Client: The target is a DUF2093 domain-containing protein: MNRFEGSGNREAKIRYLDGDFQIVLPGSHVTCATSGKLIPLDELRYWSVARQEPYADAEASFEGDKRAGILPNQRR
The starting antibody Fv is: VH: EVQLQQSGTVLARPGASVKMSCEASGYDFTYSDMHWVKQRPGQGLEWIGAIYPYDGDTSYIQKFKGKAKLTAVTSTTSVYMELSSLTNEDSAVYYCTLEIGHMGLQYWGQGTLVTVSA VL: EIVLTQSPVTLSVTPGDSVSLSCRASRDVELDLHWFQQTSHESPRLLIKYASILQSGIPSRFSGSGSGTDFTLSINSVETEDFGMYFCQQDFSLPITFGGGTKLEIK

Predicted starting complex, target first:
């Protein structure tokens, strides 16, 4: 039993790993957890394994870590 | 910000049909499933089904096949649920709810109360 | 379909108590088990996704654990705002199903 598998424009379900990801349900894109931007799978480069969240770019990934409270504040 | 605004309370007679709406905003409506959930007073939550607005593809739990019909209108970013052949068992609050990016059903409409009485 | 069984049905506690709520799945759902809170006359609120990931904006006194068929929601030092209904939900396979709920009430 599947959740709308087979659509070329459907959001993929991904299991995020260190250095790689596994496609659990096929799809064309994922949604950035901090910006809401759609990320084509072939452009997906940033994610958190601990949070199972993808990010559109390095800035979005930094924001994800900041919201989780894991980035040190070096000044101010 | 993501918002789901549902249509107002419905009073209906047994045997009638009702069509309720969920108007969505603040995200890419076309590429996210919209789900519907039933809750009778003092009862738990019951998933009815979902619709994918891109192609109108639907999935329903067995007991709601033929009972509920989901449609989506992209131009108004709205999903509709029609319930047919109403009985007292259909008296409940109905929620639309949204999962963006497989990150859980985070967003919920305020609910539509349906009351079926003779 | 996958049946989710929650226990206890009702849990009566005093504010400040720590509690655990159980959800058991009739089949292996891996980590695709989520927890919701519903207080009086409001829409459900997502607390925990994927068994253990705290949703943004949820107080850290809430935590989740488990995998497969046995899952636990824990509340460390219950506050007065926490009283209400708690539901588990799986989306490992369609149809999506919810547990019957646990009512957390003041003793």
């Amino acid at each position: 039993m599947n959740r709308f598998e087979g659509s070329g424009n459907r959001e993929a379900k991904i299991r995020y790993l260190d250095g790689d990801f596994q496609i659990v349900l096929p799809g064309s894109h994922v949604t950035c957890a901090t910006s809401g931007k759609l990320i084509p799978l072939d452009e997906l480069r940033y994610w958190s394994v601990a949070r199972q969240e993808p990010y559109a770019d390095a800035e979005a990934s930094f924001e994800g870590d900041k919201r989780a409270g894991i980035l040190p504040n070096q000044r101010r | 910000e993501v918002q789901l605004q549902q249509s107002g309370t419905v009073l209906a007679r047994p045997g009638a049909s009702v069509k309720m709406s969920c108007e969505a905003s603040g995200y890419d409506f076309t590429y996210s499933d919209m789900h519907w959930v039933k809750q009778r007073p003092g009862q738990g939550l019951e998933w009815i089904g979902a619709i994918y607005p891109y192609d109108g593809d639907t999935s329903y739990i067995q007991k709601f096949k033929g009972k509920a019909k989901l449609t989506a209108v992209t131009s108004t970013t709205s999903v509709y649920m029609e319930l047919s052949s109403l009985t007292n068992e259909d008296s409940a609050v109905y929620y639309c709810t949204l999962e963006i990016g497989h990150m859980g059903l985070q967003y919920w409409g305020q609910g539509t109360l349906v009351t079926v009485s003779a | 379909e996958i049946v989710l069984t929650q226990s206890p049905v009702t849990l009566s506690v005093t504010p400040g108590d720590s509690v655990s709520l159980s959800c058991r799945a009739s089949r292996d759902v891996e980590l695709d088990l989520h927890w919701f809170q519903q207080t009086s006359h409001e829409s459900p609120r997502l607390l925990i996704k994927y068994a253990s990931i705290l949703q943004s904006g949820i107080p850290s006194r809430f935590s989740g654990s488990g995998s497969g068929t046995d899952f636990t929601l824990s509340i460390n030092s219950v506050e007065t705002e926490d009283f209400g209904m708690y539901f588990c939900q799986q989306d490992f396979s369609l149809p999506i199903t919810f547990g019957g709920g646990t009512k957390l009430e003041i003793k």

Consultant: Every structure and binding outcome here is computed, with no experimental measurement behind it.

Client: Numbering each chain sequentially, how would a candidate carrying heavy Y31F fare against the starting design?

Consultant: Likely on par. In CDR-H1, Phe31 keeps the tyrosine's contact with target Asn9 and adds Leu38, so the hydroxyl seems dispensable. Elsewhere, heavy His102 loses a hydrogen bond to the target's Ala12 backbone. The starting design remains the running best.

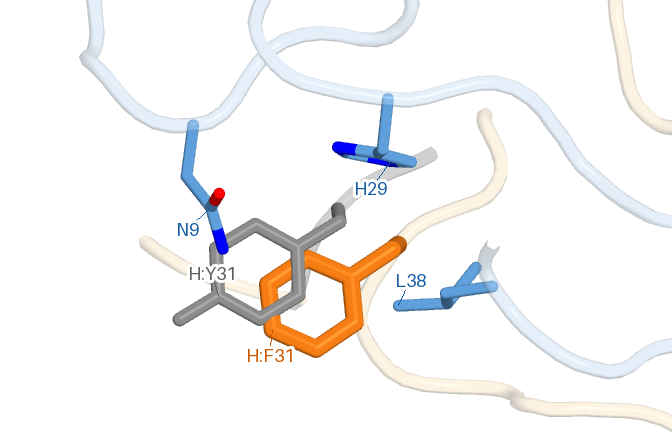
Heavy Y31F near target Asn9, His29 and Leu38, with the old side chain gray, the new one orange and target residues blue. Throughout, dashed lines are the polar contacts of just the one model drawn; the text counts only contacts that most of the models share.

Client: Is heavy G101K predicted to bind more tightly than the running best?

Consultant: No, predicted binding is weaker. Gly101 in CDR-H3 only grazes target Glu11 and Thr31, and with lysine no reliable binding arrangement emerges. The loop may need glycine's small size or backbone flexibility.

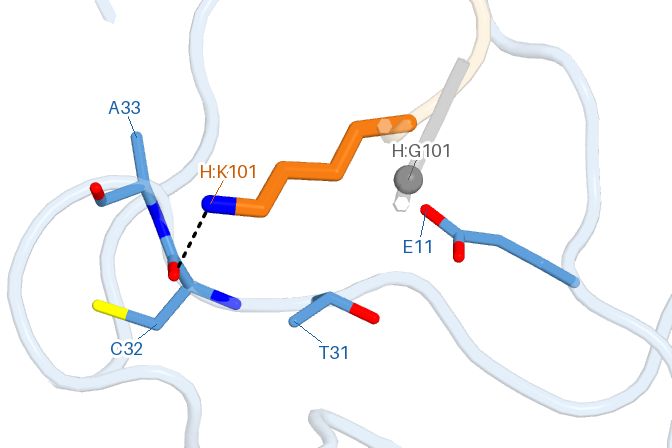
Heavy G101K with target Glu11, Thr31, Cys32 and Ala33.

Client: Briefly: heavy G101L with light L94G, and binding?

Consultant: The pair is predicted to impair it severely. Leucine again puts bulk at heavy 101, while glycine removes the CDR-L3 side chain that rests against target Arg3. The modelled complex is too uncertain to read, and either edit could be responsible.

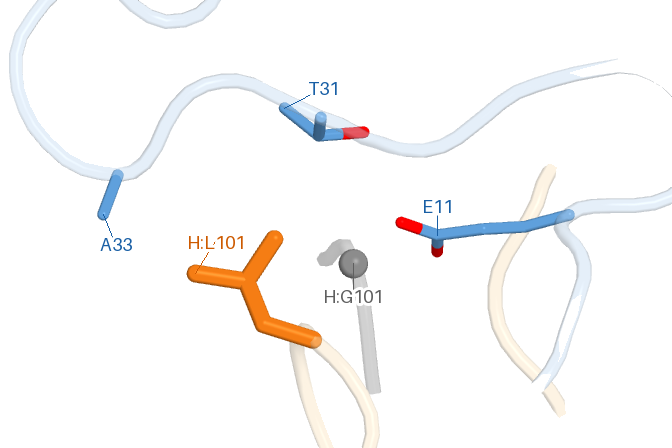
Heavy G101L with target Glu11, Thr31 and Ala33.

Client: Is light D32N beneficial, detrimental or neutral?

Consultant: Detrimental, by prediction. Asp32 in CDR-L1 forms a salt bridge with target Lys13, and the asparagine version has no dependable docking position. Asparagine is similar in size but uncharged, which suggests that the negative charge matters.

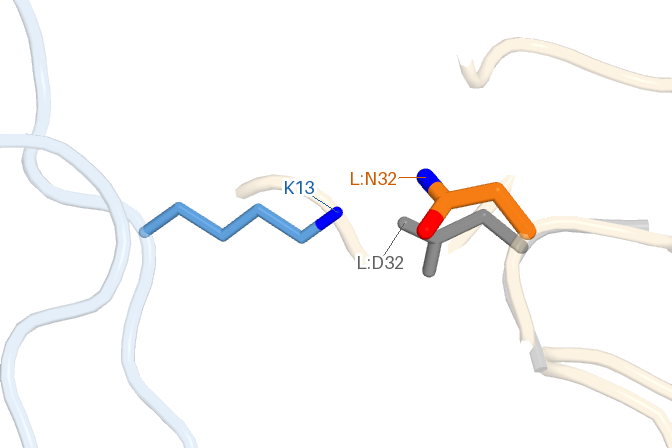
Light D32N with target Lys13.

Client: Which way does heavy T58N shift affinity?

Consultant: Neither way; it is likely unchanged. Thr58 in CDR-H2 just brushes target Phe4, and asparagine makes no consistent contact. The bond from heavy His102 to target Ala12 disappears again, without evident cost.

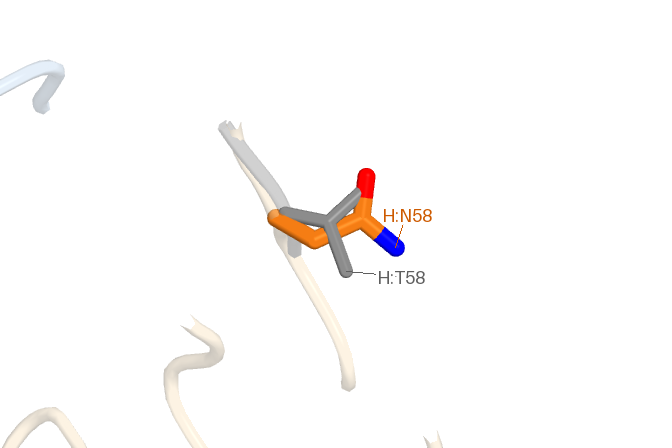
Heavy T58N, with the old binder laid onto the new pose and no target residue close enough to draw.

Client: Does heavy M103Q improve or worsen binding?

Consultant: It is predicted to improve it greatly. Met103 in CDR-H3 lies against target Ala33, whereas glutamine hydrogen-bonds to the backbone of target Gln52. Light Lys49 also gains a bond to the target's Arg51 backbone, while heavy His102 loses its bond to Ala12. Glutamine has similar reach to methionine, and its amide tip probably suits this accessible backbone better. This candidate becomes the running best.

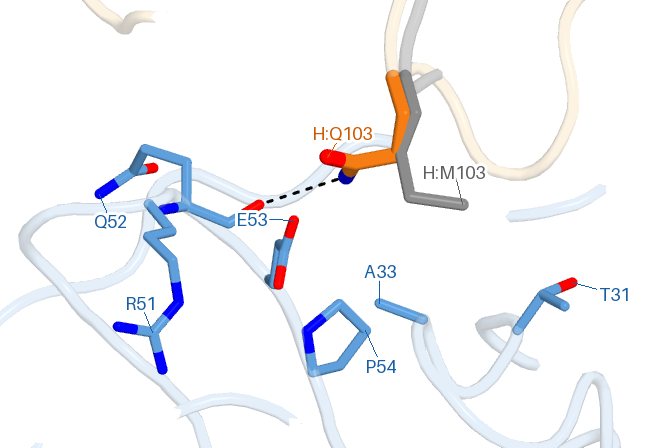
Heavy M103Q with target Thr31, Ala33 and Arg51 through Pro54.

Client: Were the binder to carry heavy D28E, how would it fare?

Consultant: Likely level with the running best, which stays. Either acid at this CDR-H1 position only skims target Leu38, so the extra length finds nothing new.

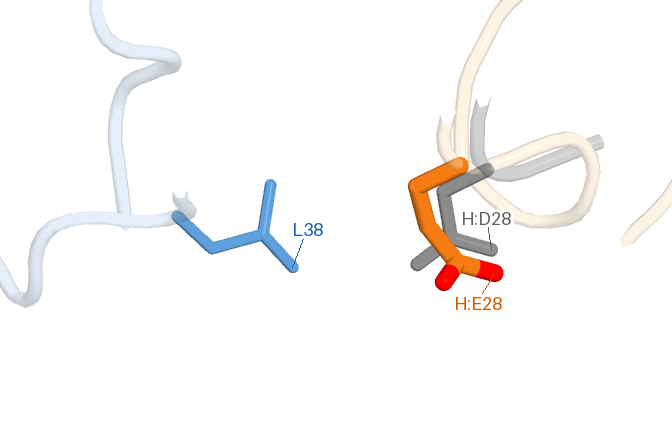
Heavy D28E with target Leu38.

Client: Does light K49H bind more tightly?

Consultant: No, predicted binding is far weaker. Lys49 is a framework residue, yet it forms a salt bridge with target Glu53 as well as the bond to Arg51. With histidine, the antibody has no trustworthy placement. Being shorter and mostly uncharged, histidine probably cannot supply those links.

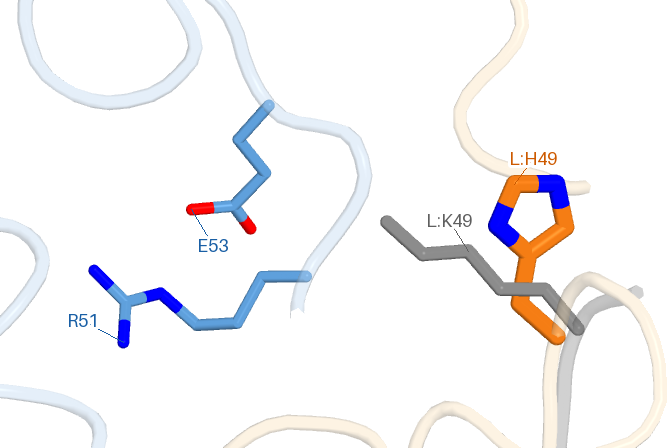
Light K49H with target Arg51 and Glu53.

Client: In brief, what about light S56Y together with light L94D?

Consultant: They improve predicted binding. In CDR-L2, Ser56 hardly reaches target Arg67, while tyrosine's broad ring settles against it. In CDR-L3, Asp94 keeps leucine's contact with target Arg3 and adds a salt bridge. Both are plausible ways to engage an arginine, and their contributions cannot be separated. Both join the running best.

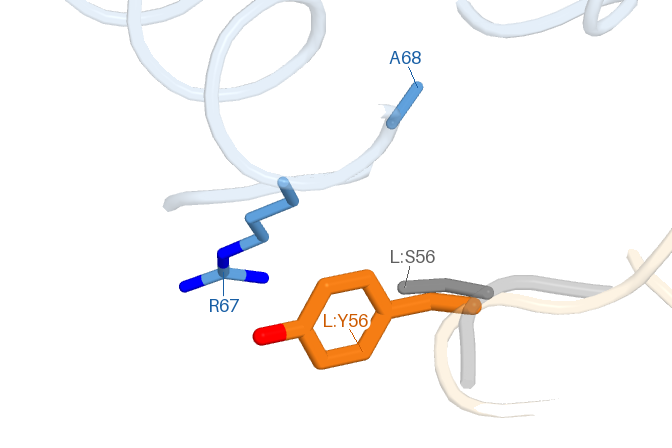
Light S56Y with target Arg67 and Ala68.

Client: Which label fits light I53M: beneficial, detrimental or neutral?

Consultant: Strongly detrimental, in the prediction. Ile53 in CDR-L2 sits against target Arg51 and Gln52. Methionine retains only Gln52, although heavy Ser59 gains contact with target Phe4. The branched, more rigid isoleucine may fit better, but one lost contact hardly explains so large a drop.

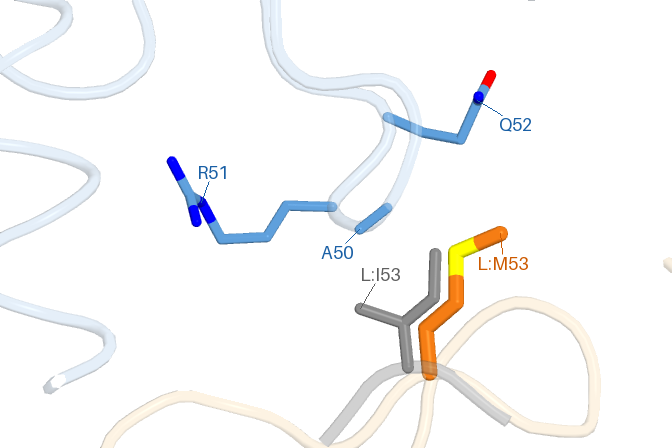
Light I53M with target Ala50, Arg51 and Gln52.

Client: Predict how heavy I51L shifts affinity.

Consultant: It likely stays where it is. Neither residue at this CDR-H2 position makes lasting contact with the target, and Ile51 is kept.

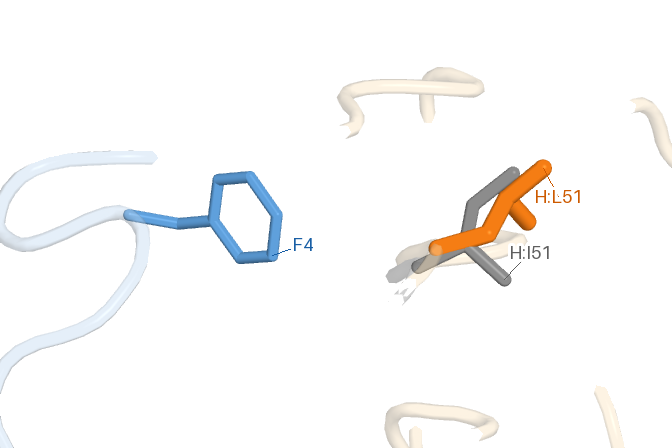
Heavy I51L with target Phe4.

Client: Can you tell me whether heavy I100Q helps or hurts?

Consultant: It is expected to worsen binding. Both side chains at this CDR-H3 position touch target Thr31, but glutamine gains no hydrogen bond, and heavy Tyr54 loses contact with target Gly8. A polar amide may be a poor substitute for a hydrophobic surface here.

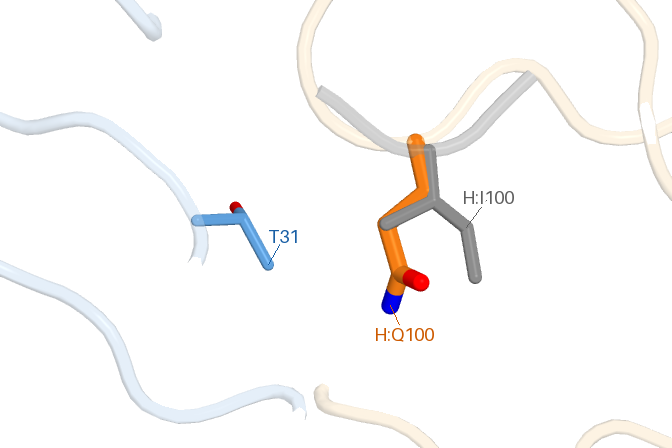
Heavy I100Q with target Thr31.

Client: How would heavy Y54F compare with the running best?

Consultant: Likely about equal. In CDR-H2, Tyr54 touches target Gly8 and Asn9, and phenylalanine keeps only Asn9. Heavy Tyr31 also loses its contact with Asn9. These contacts and the hydroxyl appear to matter little, and the tyrosine stays.

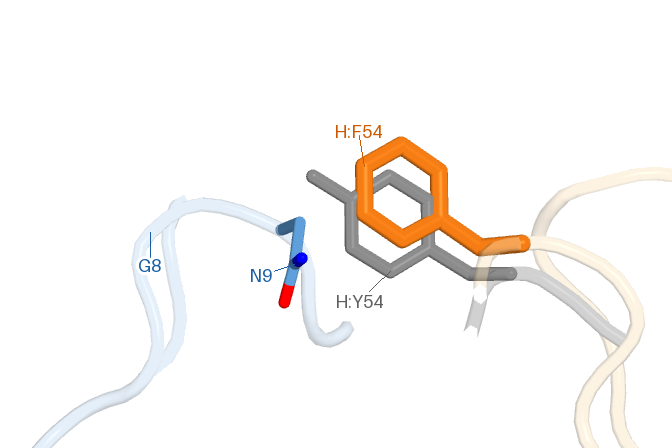
Heavy Y54F with target Gly8 and Asn9.

Client: Does heavy H102A with heavy Q103F bind more tightly?

Consultant: No, modelled binding is weaker. His102 hydrogen-bonds to the target's Glu11 backbone and leans on Lys13, whereas alanine merely grazes Glu11. Phe103 spreads over target Thr31, Ala33, Glu53 and Pro54 but gives up the bond to Gln52.

Elsewhere, light Asp94 reaches target Asn2, but light Lys49 loses its bond to Arg51, heavy Ile100 leaves Thr31 and heavy Tyr54 leaves Gly8. The added hydrophobic contact apparently cannot offset these losses, though neither edit can be blamed alone.

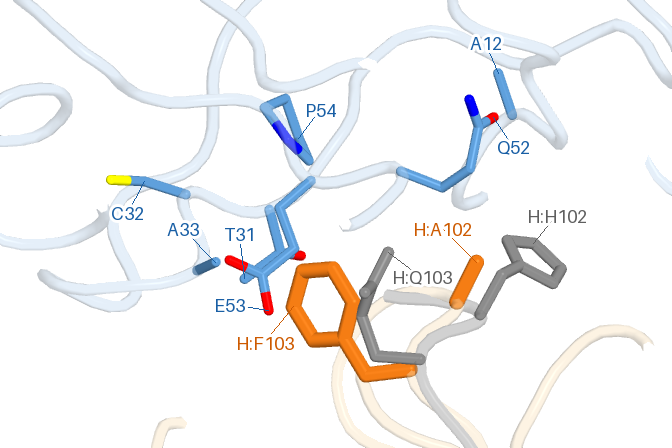
Heavy H102A and Q103F with target Ala12, Thr31 through Ala33 and Gln52 through Pro54.

Client: Briefly: heavy H102W and binding?

Consultant: It is predicted to improve it. Tryptophan keeps histidine's bond to the target's Glu11 backbone and its contact with Lys13, then adds Phe4 and Leu25. The larger ring probably helps by covering hydrophobic surface while still donating a hydrogen bond.

Heavy Asp57 also gains contact and a backbone hydrogen bond with target Met1, and heavy Asp33 meets target Arg3. Heavy Tyr31 and Tyr54 lose their contacts with target Asn9 and Gly8, respectively. This candidate becomes the running best.

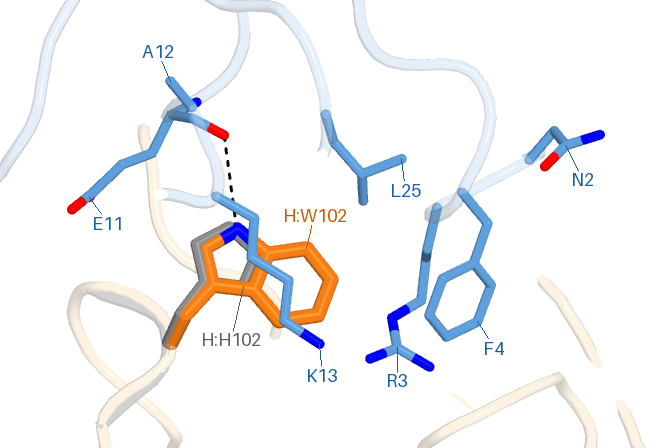
Heavy H102W with target Asn2 through Phe4, Glu11 through Lys13 and Leu25.

Client: Which design is best overall?

Consultant: The one carrying heavy H102W and M103Q with light S56Y and L94D. It is predicted to bind far better than the start, with a confidently modelled interface. Its sequence is: VH: EVQLQQSGTVLARPGASVKMSCEASGYDFTYSDMHWVKQRPGQGLEWIGAIYPYDGDTSYIQKFKGKAKLTAVTSTTSVYMELSSLTNEDSAVYYCTLEIGWQGLQYWGQGTLVTVSA VL: EIVLTQSPVTLSVTPGDSVSLSCRASRDVELDLHWFQQTSHESPRLLIKYASILQYGIPSRFSGSGSGTDFTLSINSVETEDFGMYFCQQDFSDPITFGGGTKLEIK

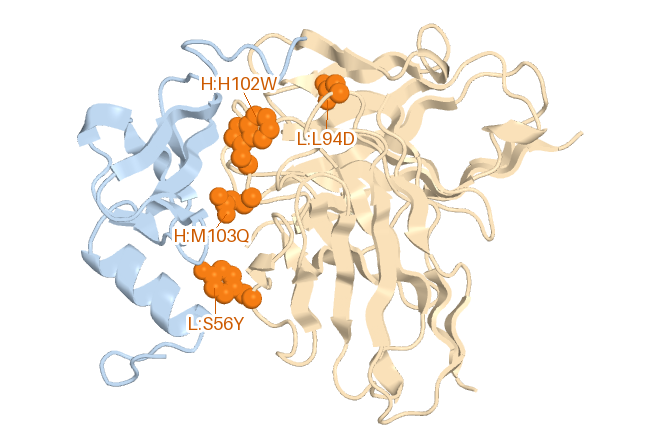
The whole final complex, with the target pale blue, the binder pale orange and side chains that differ from the start as orange spheres.

Client: What does this target want from a binder?

Consultant: The predictions favor a CDR-H3 with hydrophobic Ile100 against target Thr31, glycine at 101, a large aromatic hydrogen-bond donor at 102 and an amide at 103 for the target's Gln52 backbone.

Around it, they favor complementary charges: light Asp32 for target Lys13, light Lys49 for target Glu53, and heavy Asp33 for target Arg3 and Arg10. Branched light Ile53 suits target Arg51 and Gln52. Light Tyr56 and Asp94 are favored as a pair. In the final model, the tyrosine hydrogen-bonds to target Arg51 and Glu53 and lies against Arg67 and Ala68, while the aspartate pairs with Arg3.

Heavy 28, 31, 51, 54 and 58 appear to tolerate conservative edits without gain. The predictions disfavor bulk at heavy 101, glutamine at heavy 100, methionine at light 53, loss of charge at light 32 or 49, and alanine at heavy 102 combined with phenylalanine at 103.